Client: The target is mitochondrial succinate dehydrogenase assembly factor 2 from Otophysi: MPPWQERTGESLDIKRKRLLYESRKRGMLENCILLSLFAKQYLNTMSESQLKQYDRLINEPSNDWDIYYWATEAKPTPDVYQGEVMDLLIEFAKNKDMEQRLDAPNLEYLDKNS

The starting minibinder is: NRERFFRLALSLLADFVKNIPNLDDDEFDIIEDSLEYILSYIEDDPDYGEFADEARRLLSIVREARQ

A model of the two together, with the target as the first chain:
């Protein structure tokens, strides 16, 4: 593992509380709001494996801005952070109302050439 | 782009507000803090008037639900 290491002896209940706290304590407005809302919606239903993925995602990167850029797809997500949790966060950060406004199966914008 | 962020944030917050019967105290705190934080950036900016109006509407709903 890189510099971040998983805590030992931490129950899942404590891990969920810690990750919610850490999601609310970001260095920028965007992540405070985005990660707090995401964490509150998903942390209680995440598996232990997903909690570990989220823990790494929000605690290992040295630049908090990068998390926002990955979640909004302004920058590609590094391979080490790709996975179920990152996919959920990206979907969470999409404007769900855009699907309603476009309302066609193949009109959702997925073009990586843009 | 701040406009894109405010649109995203308010859309997400509105979804949480629709689910008020199921929200706990932490969720109310997060939602209320987020709306106040957004307003601190835009409440005096006429270019963001529609966003400010929406944030105030949601905040009023949240505060009434907590009484």
């Amino acid at each position: 593992m890189p510099p971040w290491q998983e805590r030992t002896g931490e129950s899942l209940d404590i891990k969920r509380k810690r990750l919610l706290y850490e999601s609310r304590k970001r260095g920028m407005l965007e992540n405070c709001i985005l990660l707090s809302l995401f964490a509150k919606q998903y942390l209680n239903t995440m598996s232990e494996s997903q909690l570990k993925q989220y823990d790494r995602l929000i605690n290992e990167p040295s630049n908090d801005w990068d998390i926002y850029y990955w979640a909004t797809e302004a920058k590609p997500t590094p391979d080490v952070y790709q996975g179920e949790v990152m996919d959920l966060l990206i979907e969470f950060a999409k404007n769900k109302d855009m699907e309603q406004r476009l309302d066609a199966p193949n009109l959702e914008y997925l073009d990586k050439n843009s | 782009n701040r406009e894109r962020f405010f649109r995203l944030a308010l859309s997400l917050l509105a979804d949480f507000v629709k689910n008020i019967p199921n929200l706990d105290d932490d969720e109310f705190d997060i939602i209320e803090d987020s709306l106040e934080y957004i307003l601190s950036y835009i409440e005096d900016d006429p270019d963001y008037g529609e966003f400010a109006d929406e944030a105030r509407r949601l905040l009023s709903i949240v505060r009434e639900a907590r009484q």

Consultant: Every structure and binding effect discussed here is computed rather than measured.

Client: The first round pairs F5W with S34M in the binder. What happens?

Consultant: Predicted binding is much weaker. Binder Phe5, on helix 1, originally nestles against target Leu29, Glu30, Ile33 and Tyr68, while Ser34, on helix 2, meets target Ile33. Both replacements are bulkier and may crowd this patch, but the variant has no reliable pose, and neither can be blamed alone. The starting design remains the reference, our best so far.

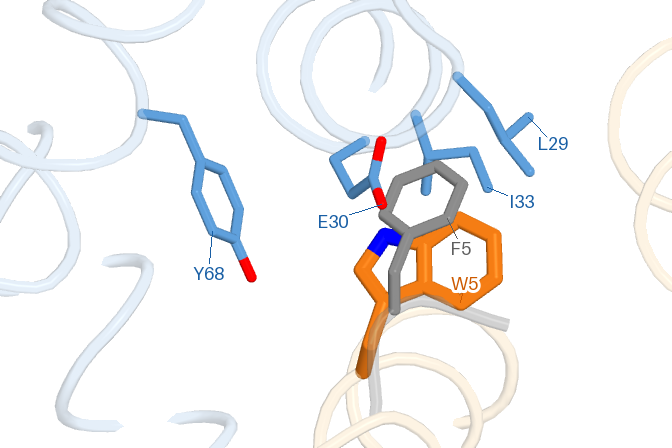
F5W is shown with the old side chain gray, the new one orange, and target Leu29, Glu30, Ile33 and Tyr68 blue. Each close-up shows one of several predicted models, with close polar atoms joined by dashes; the description keeps to bonds found in a majority of the models.

Client: What about F5N with L12F?

Consultant: This brings a large predicted loss. Binder Leu12, on helix 1, normally rests against target Leu37 and Phe92. Phenylalanine adds bulk there, while asparagine removes the hydrophobic ring at position 5. Either could matter, and the complex is too uncertain to tell.

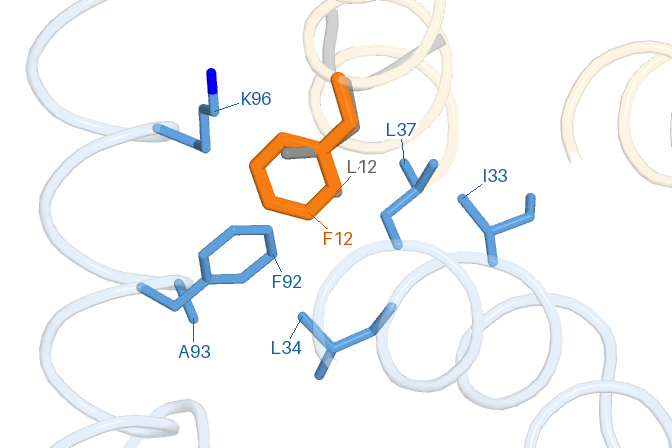
L12F appears with target Ile33, Leu34, Leu37, Phe92, Ala93 and Lys96.

Client: And F16Q alone?

Consultant: Predicted binding is reduced. Phe16, on binder helix 1, covers target Leu37, whereas polar glutamine finds no lasting partner. The lost hydrophobic contact is the likely cost.

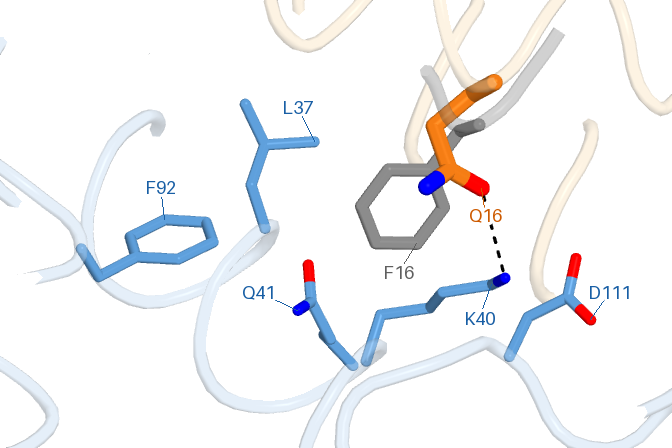
F16Q is drawn with target residues including Leu37, Lys40 and Phe92.

Client: How does D33S fare?

Consultant: It is predicted to be deleterious. Asp33, on binder helix 2, forms a salt bridge with target Arg24. Serine lacks the charge for that pairing, a plausible cause, although the variant cannot be placed reliably.

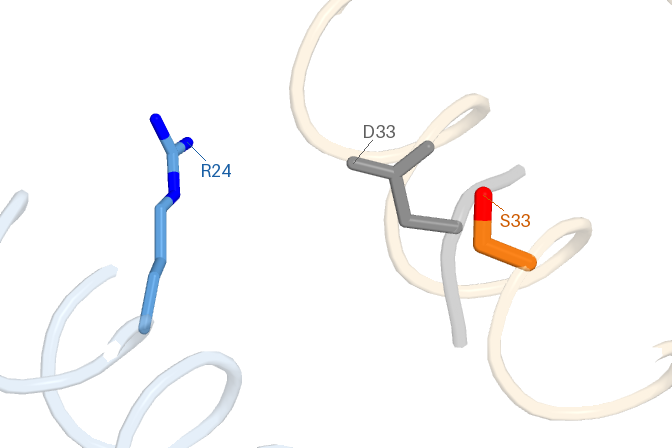
D33S is shown with target Arg24.

Client: What does Y37K do?

Consultant: Predicted binding is improved, making this the reference. Like the tyrosine, the lysine on binder helix 2 lies against target Leu29, presumably using its hydrocarbon stem. The binder shifts and its Asp33 loses the bridge to target Arg24, so the contacts do not readily explain the gain.

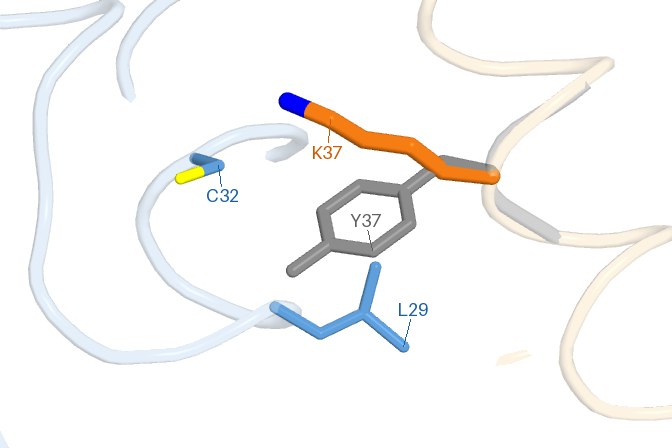
Y37K appears with target Leu29 and Cys32, the old binder laid onto the new pose.

Client: How about A9F together with S34F?

Consultant: Predicted binding is greatly reduced. Binder Ala9, on helix 1, only grazes target Ile33, which binder Ser34 also contacts. Two rings replacing small side chains could overcrowd that spot, but there is no dependable pose to confirm it.

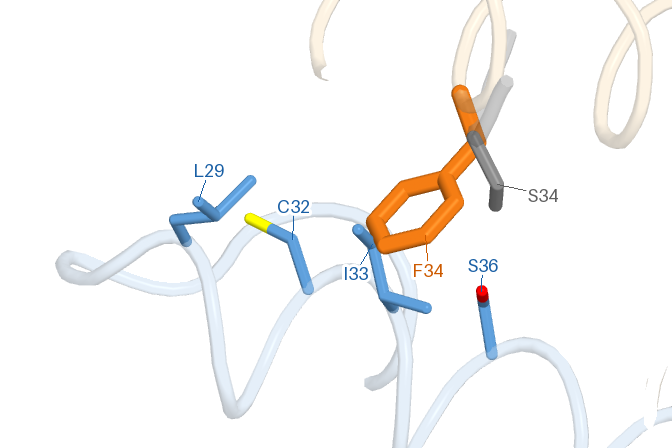
S34F is shown with target Leu29, Cys32, Ile33 and Ser36, the variant laid onto the earlier design's pose.

Client: What comes of D15R?

Consultant: Predicted binding is essentially unchanged, so the reference stays. Asp15, on binder helix 1, brushes target Tyr109. With arginine, the binder shifts and forms a salt bridge to target Asp97. A new charge pair need not pay off, perhaps because both partners must shed water.

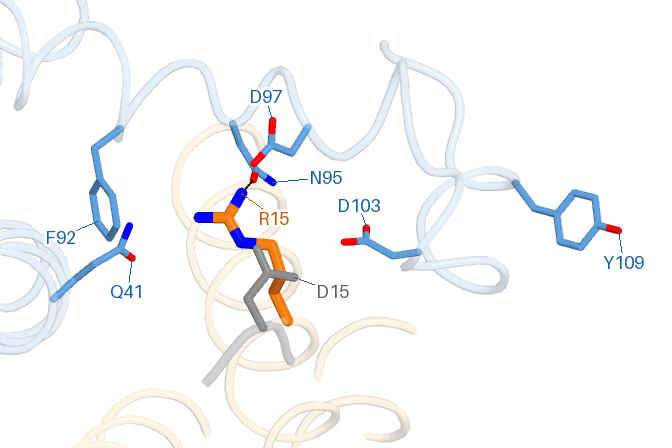
D15R is drawn with target residues including Asp97 and Tyr109.

Client: And E27D?

Consultant: That gives a large predicted gain and joins Y37K in the reference. Glu27, on binder helix 2, already leans on target Lys40. Aspartate keeps that contact and adds a salt bridge. The charge is the same, so the shorter side chain probably positions it better.

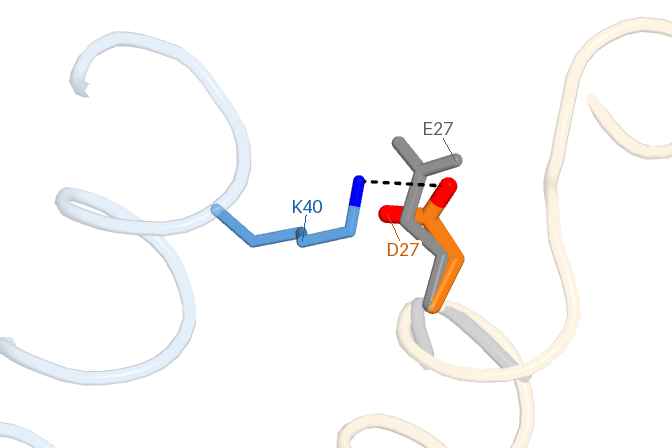
E27D is shown with target Lys40.

Client: What happens with D24N?

Consultant: Predicted binding is weaker. Asp24, in the binder's loop, also bridges to target Lys40, while the similarly shaped but neutral asparagine holds no consistent contact. Binder Asp26 loses touch with that lysine too, and a new contact between binder Phe16 and target Gln41 does not compensate. The charge appears to matter.

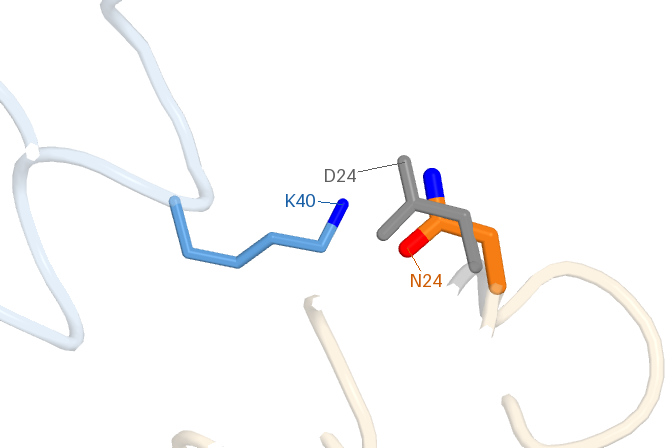
D24N appears with target Lys40.

Client: How does the round with I30K go?

Consultant: It is predicted to be strongly deleterious. Ile30, on binder helix 2, fits among target Arg24, Ser36, Leu37 and Lys40. With lysine, the binder sits differently and this position merely skims target Arg26 and Leu29. A positive charge probably suits the original site poorly, given its two basic residues.

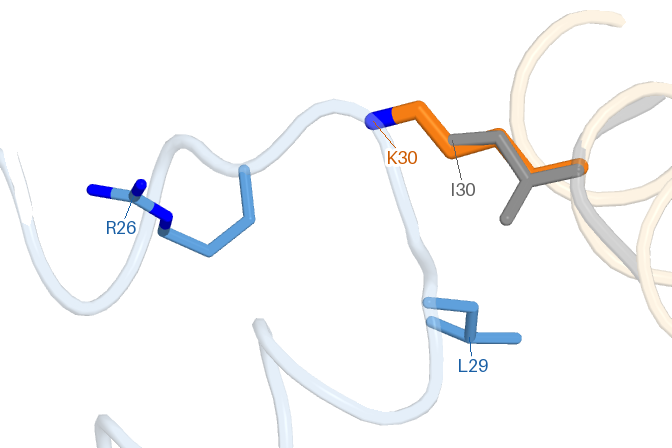
I30K is drawn with target Arg26 and Leu29, the old binder laid onto the new pose.

Client: And L12M?

Consultant: Predicted binding is far weaker. In this reference binder Leu12 touches target Phe92, while methionine reaches target Leu37 and Lys96 as well. These wider contacts do not explain the loss.

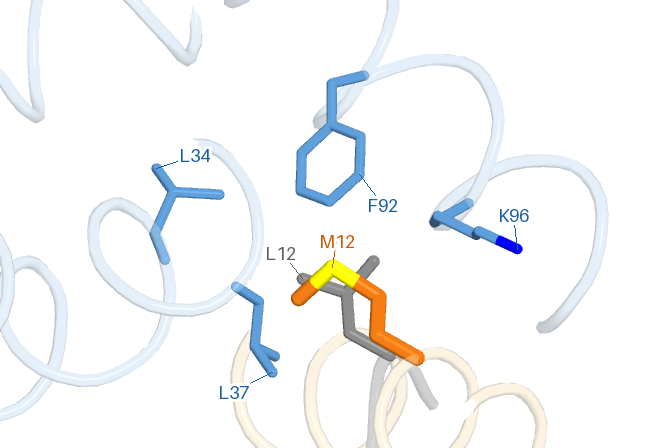
L12M is shown with target Leu34, Leu37, Phe92 and Lys96.

Client: What about L23F with D33E?

Consultant: The pair is predicted to be beneficial, and both substitutions enter the reference. Neither leucine nor phenylalanine at binder loop position 23 steadily engages the target. Binder Glu33 bridges to target Arg24, as Asp33 again does in the preceding reference, and binder Asp26 gains contact with target Leu20. The longer acid might let the helix settle better, but neither substitution can be credited alone.

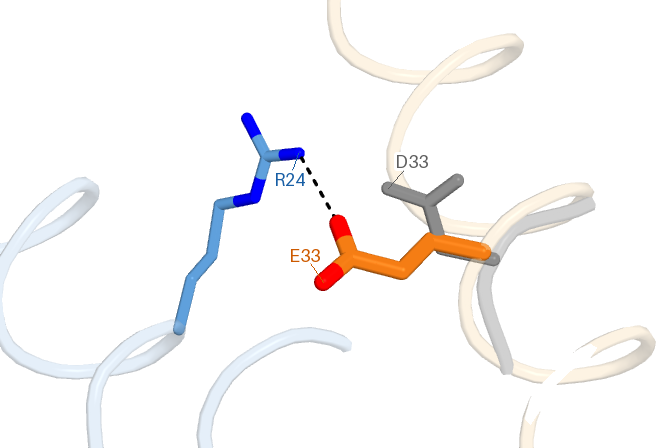
D33E appears with target Arg24.

Client: What do L12Y and F16N do together?

Consultant: They are predicted to be roughly neutral and are not kept. Binder Leu12 and Phe16 both lie against target Leu37 and Phe92. Tyr12 still touches target Phe92 and hydrogen-bonds to its backbone, while Asn16 contacts and hydrogen-bonds to target Lys40.

The binder also shifts, bringing its Arg2 to target Glu30, and its Phe23 and Ile31 to target Lys40. Meanwhile, binder Phe5 leaves target Leu29, and binder Asp24 and Asp26 release that lysine. These exchanges seem to cancel out.

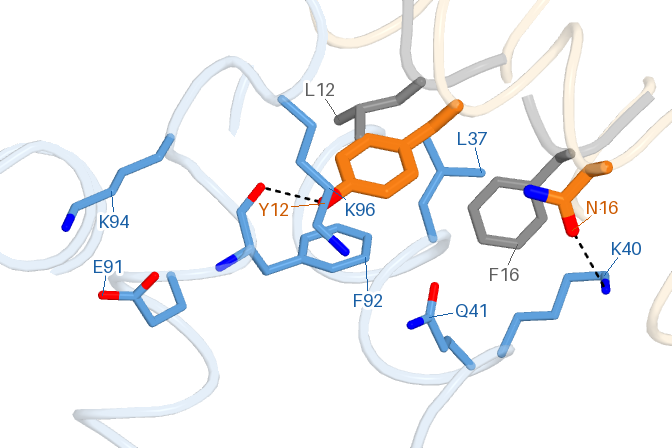
L12Y and F16N are drawn with target residues including Leu37, Lys40 and Phe92.

Client: How about L8V with K37E?

Consultant: The result is a predicted loss. Leu8, on binder helix 1, rests on target Ala93, which the shorter valine scarcely reaches. Binder position 37 still meets target Leu29 despite its reversed charge. Looser packing, the charge or both could be responsible.

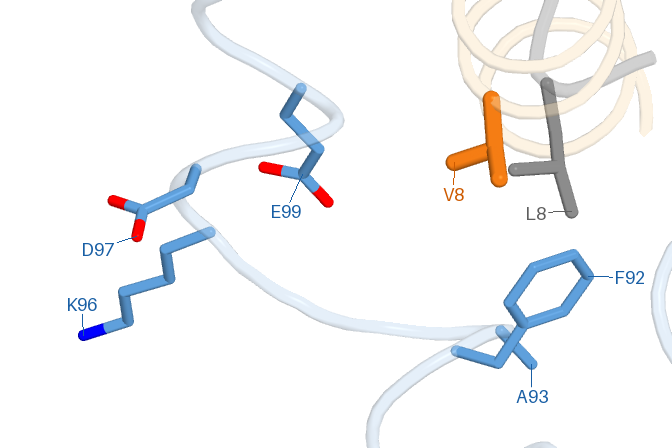
L8V is shown with target residues including Phe92, Ala93 and Lys96.

Client: And D25E?

Consultant: Predicted binding is about the same, and the reference stands. Neither acid at this position on binder helix 2 maintains contact with the target, which probably makes the extra length immaterial.

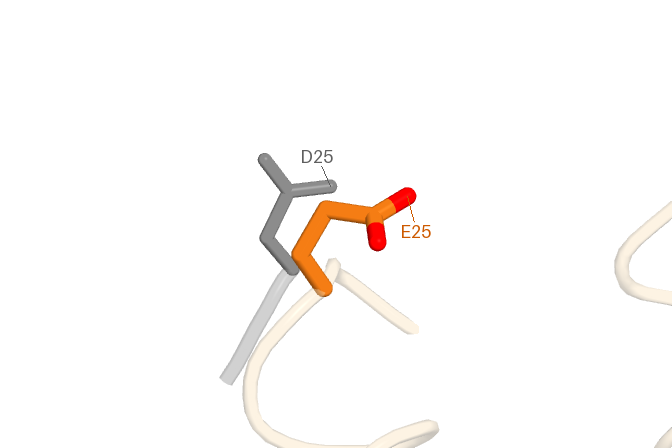
D25E is shown with no target residue near enough to draw.

Client: What does S34L do?

Consultant: Predicted binding is sharply reduced. Binder Ser34 touches target Ile33, and leucine extends this to target Cys32 and Leu37, while binder Ala9 gains contact with Ile33. However, binder Asp26 loses target Leu20 and Lys40, and binder Ile30 loses target Ser36. The added bulk may pry the start of helix 2 away. Crowding would also fit the methionine and phenylalanine variants, though each carries a second substitution.

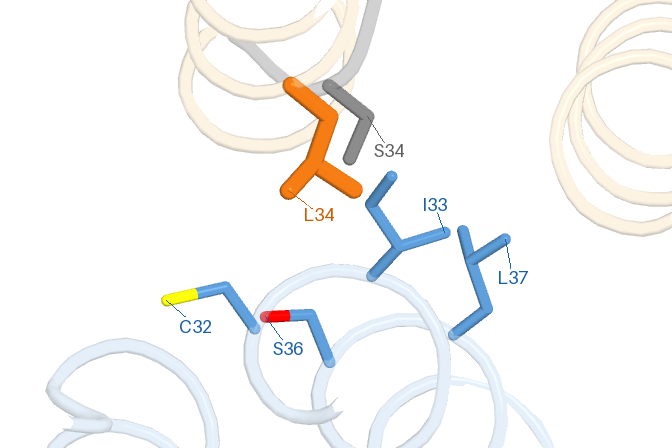
S34L appears with target Cys32, Ile33, Ser36 and Leu37.

Client: Which design comes out best overall?

Consultant: The one carrying L23F, E27D, D33E and Y37K, with a confidently modelled interface and much stronger predicted binding than the start: NRERFFRLALSLLADFVKNIPNFDDDDFDIIEESLEKILSYIEDDPDYGEFADEARRLLSIVREARQ

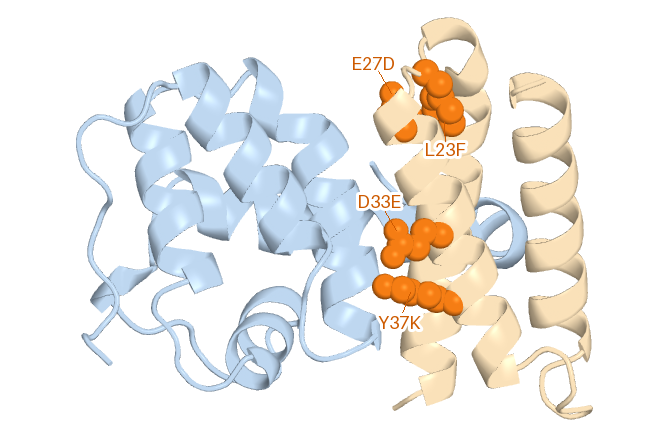
The whole final complex shows the target in pale blue, the binder in pale orange, and side chains differing from the start as orange spheres.

Client: So what does this target want from a binder?

Consultant: The predictions favor a hydrophobic face with well-placed acids alongside. Binder Phe5, Phe6, Leu8, Leu12, Leu13 and Phe16 cover the patch formed by target Leu29, Ile33, Leu37, Phe92 and Ala93, helped by binder Lys37, Ile38 and Tyr41. Aspartates at binder positions 24 and 27 pair with target Lys40, and an acid at 33 pairs with target Arg24. Binder position 30 is favored as a hydrophobic isoleucine, 34 as a small serine, and 37 as lysine over tyrosine.

They argue against bulk at 34, lysine at 30, neutralizing 24 or 33, methionine at 12 and glutamine at 16, although Tyr12 with Asn16 is tolerated. Extra contacts alone do not ensure stronger predicted binding.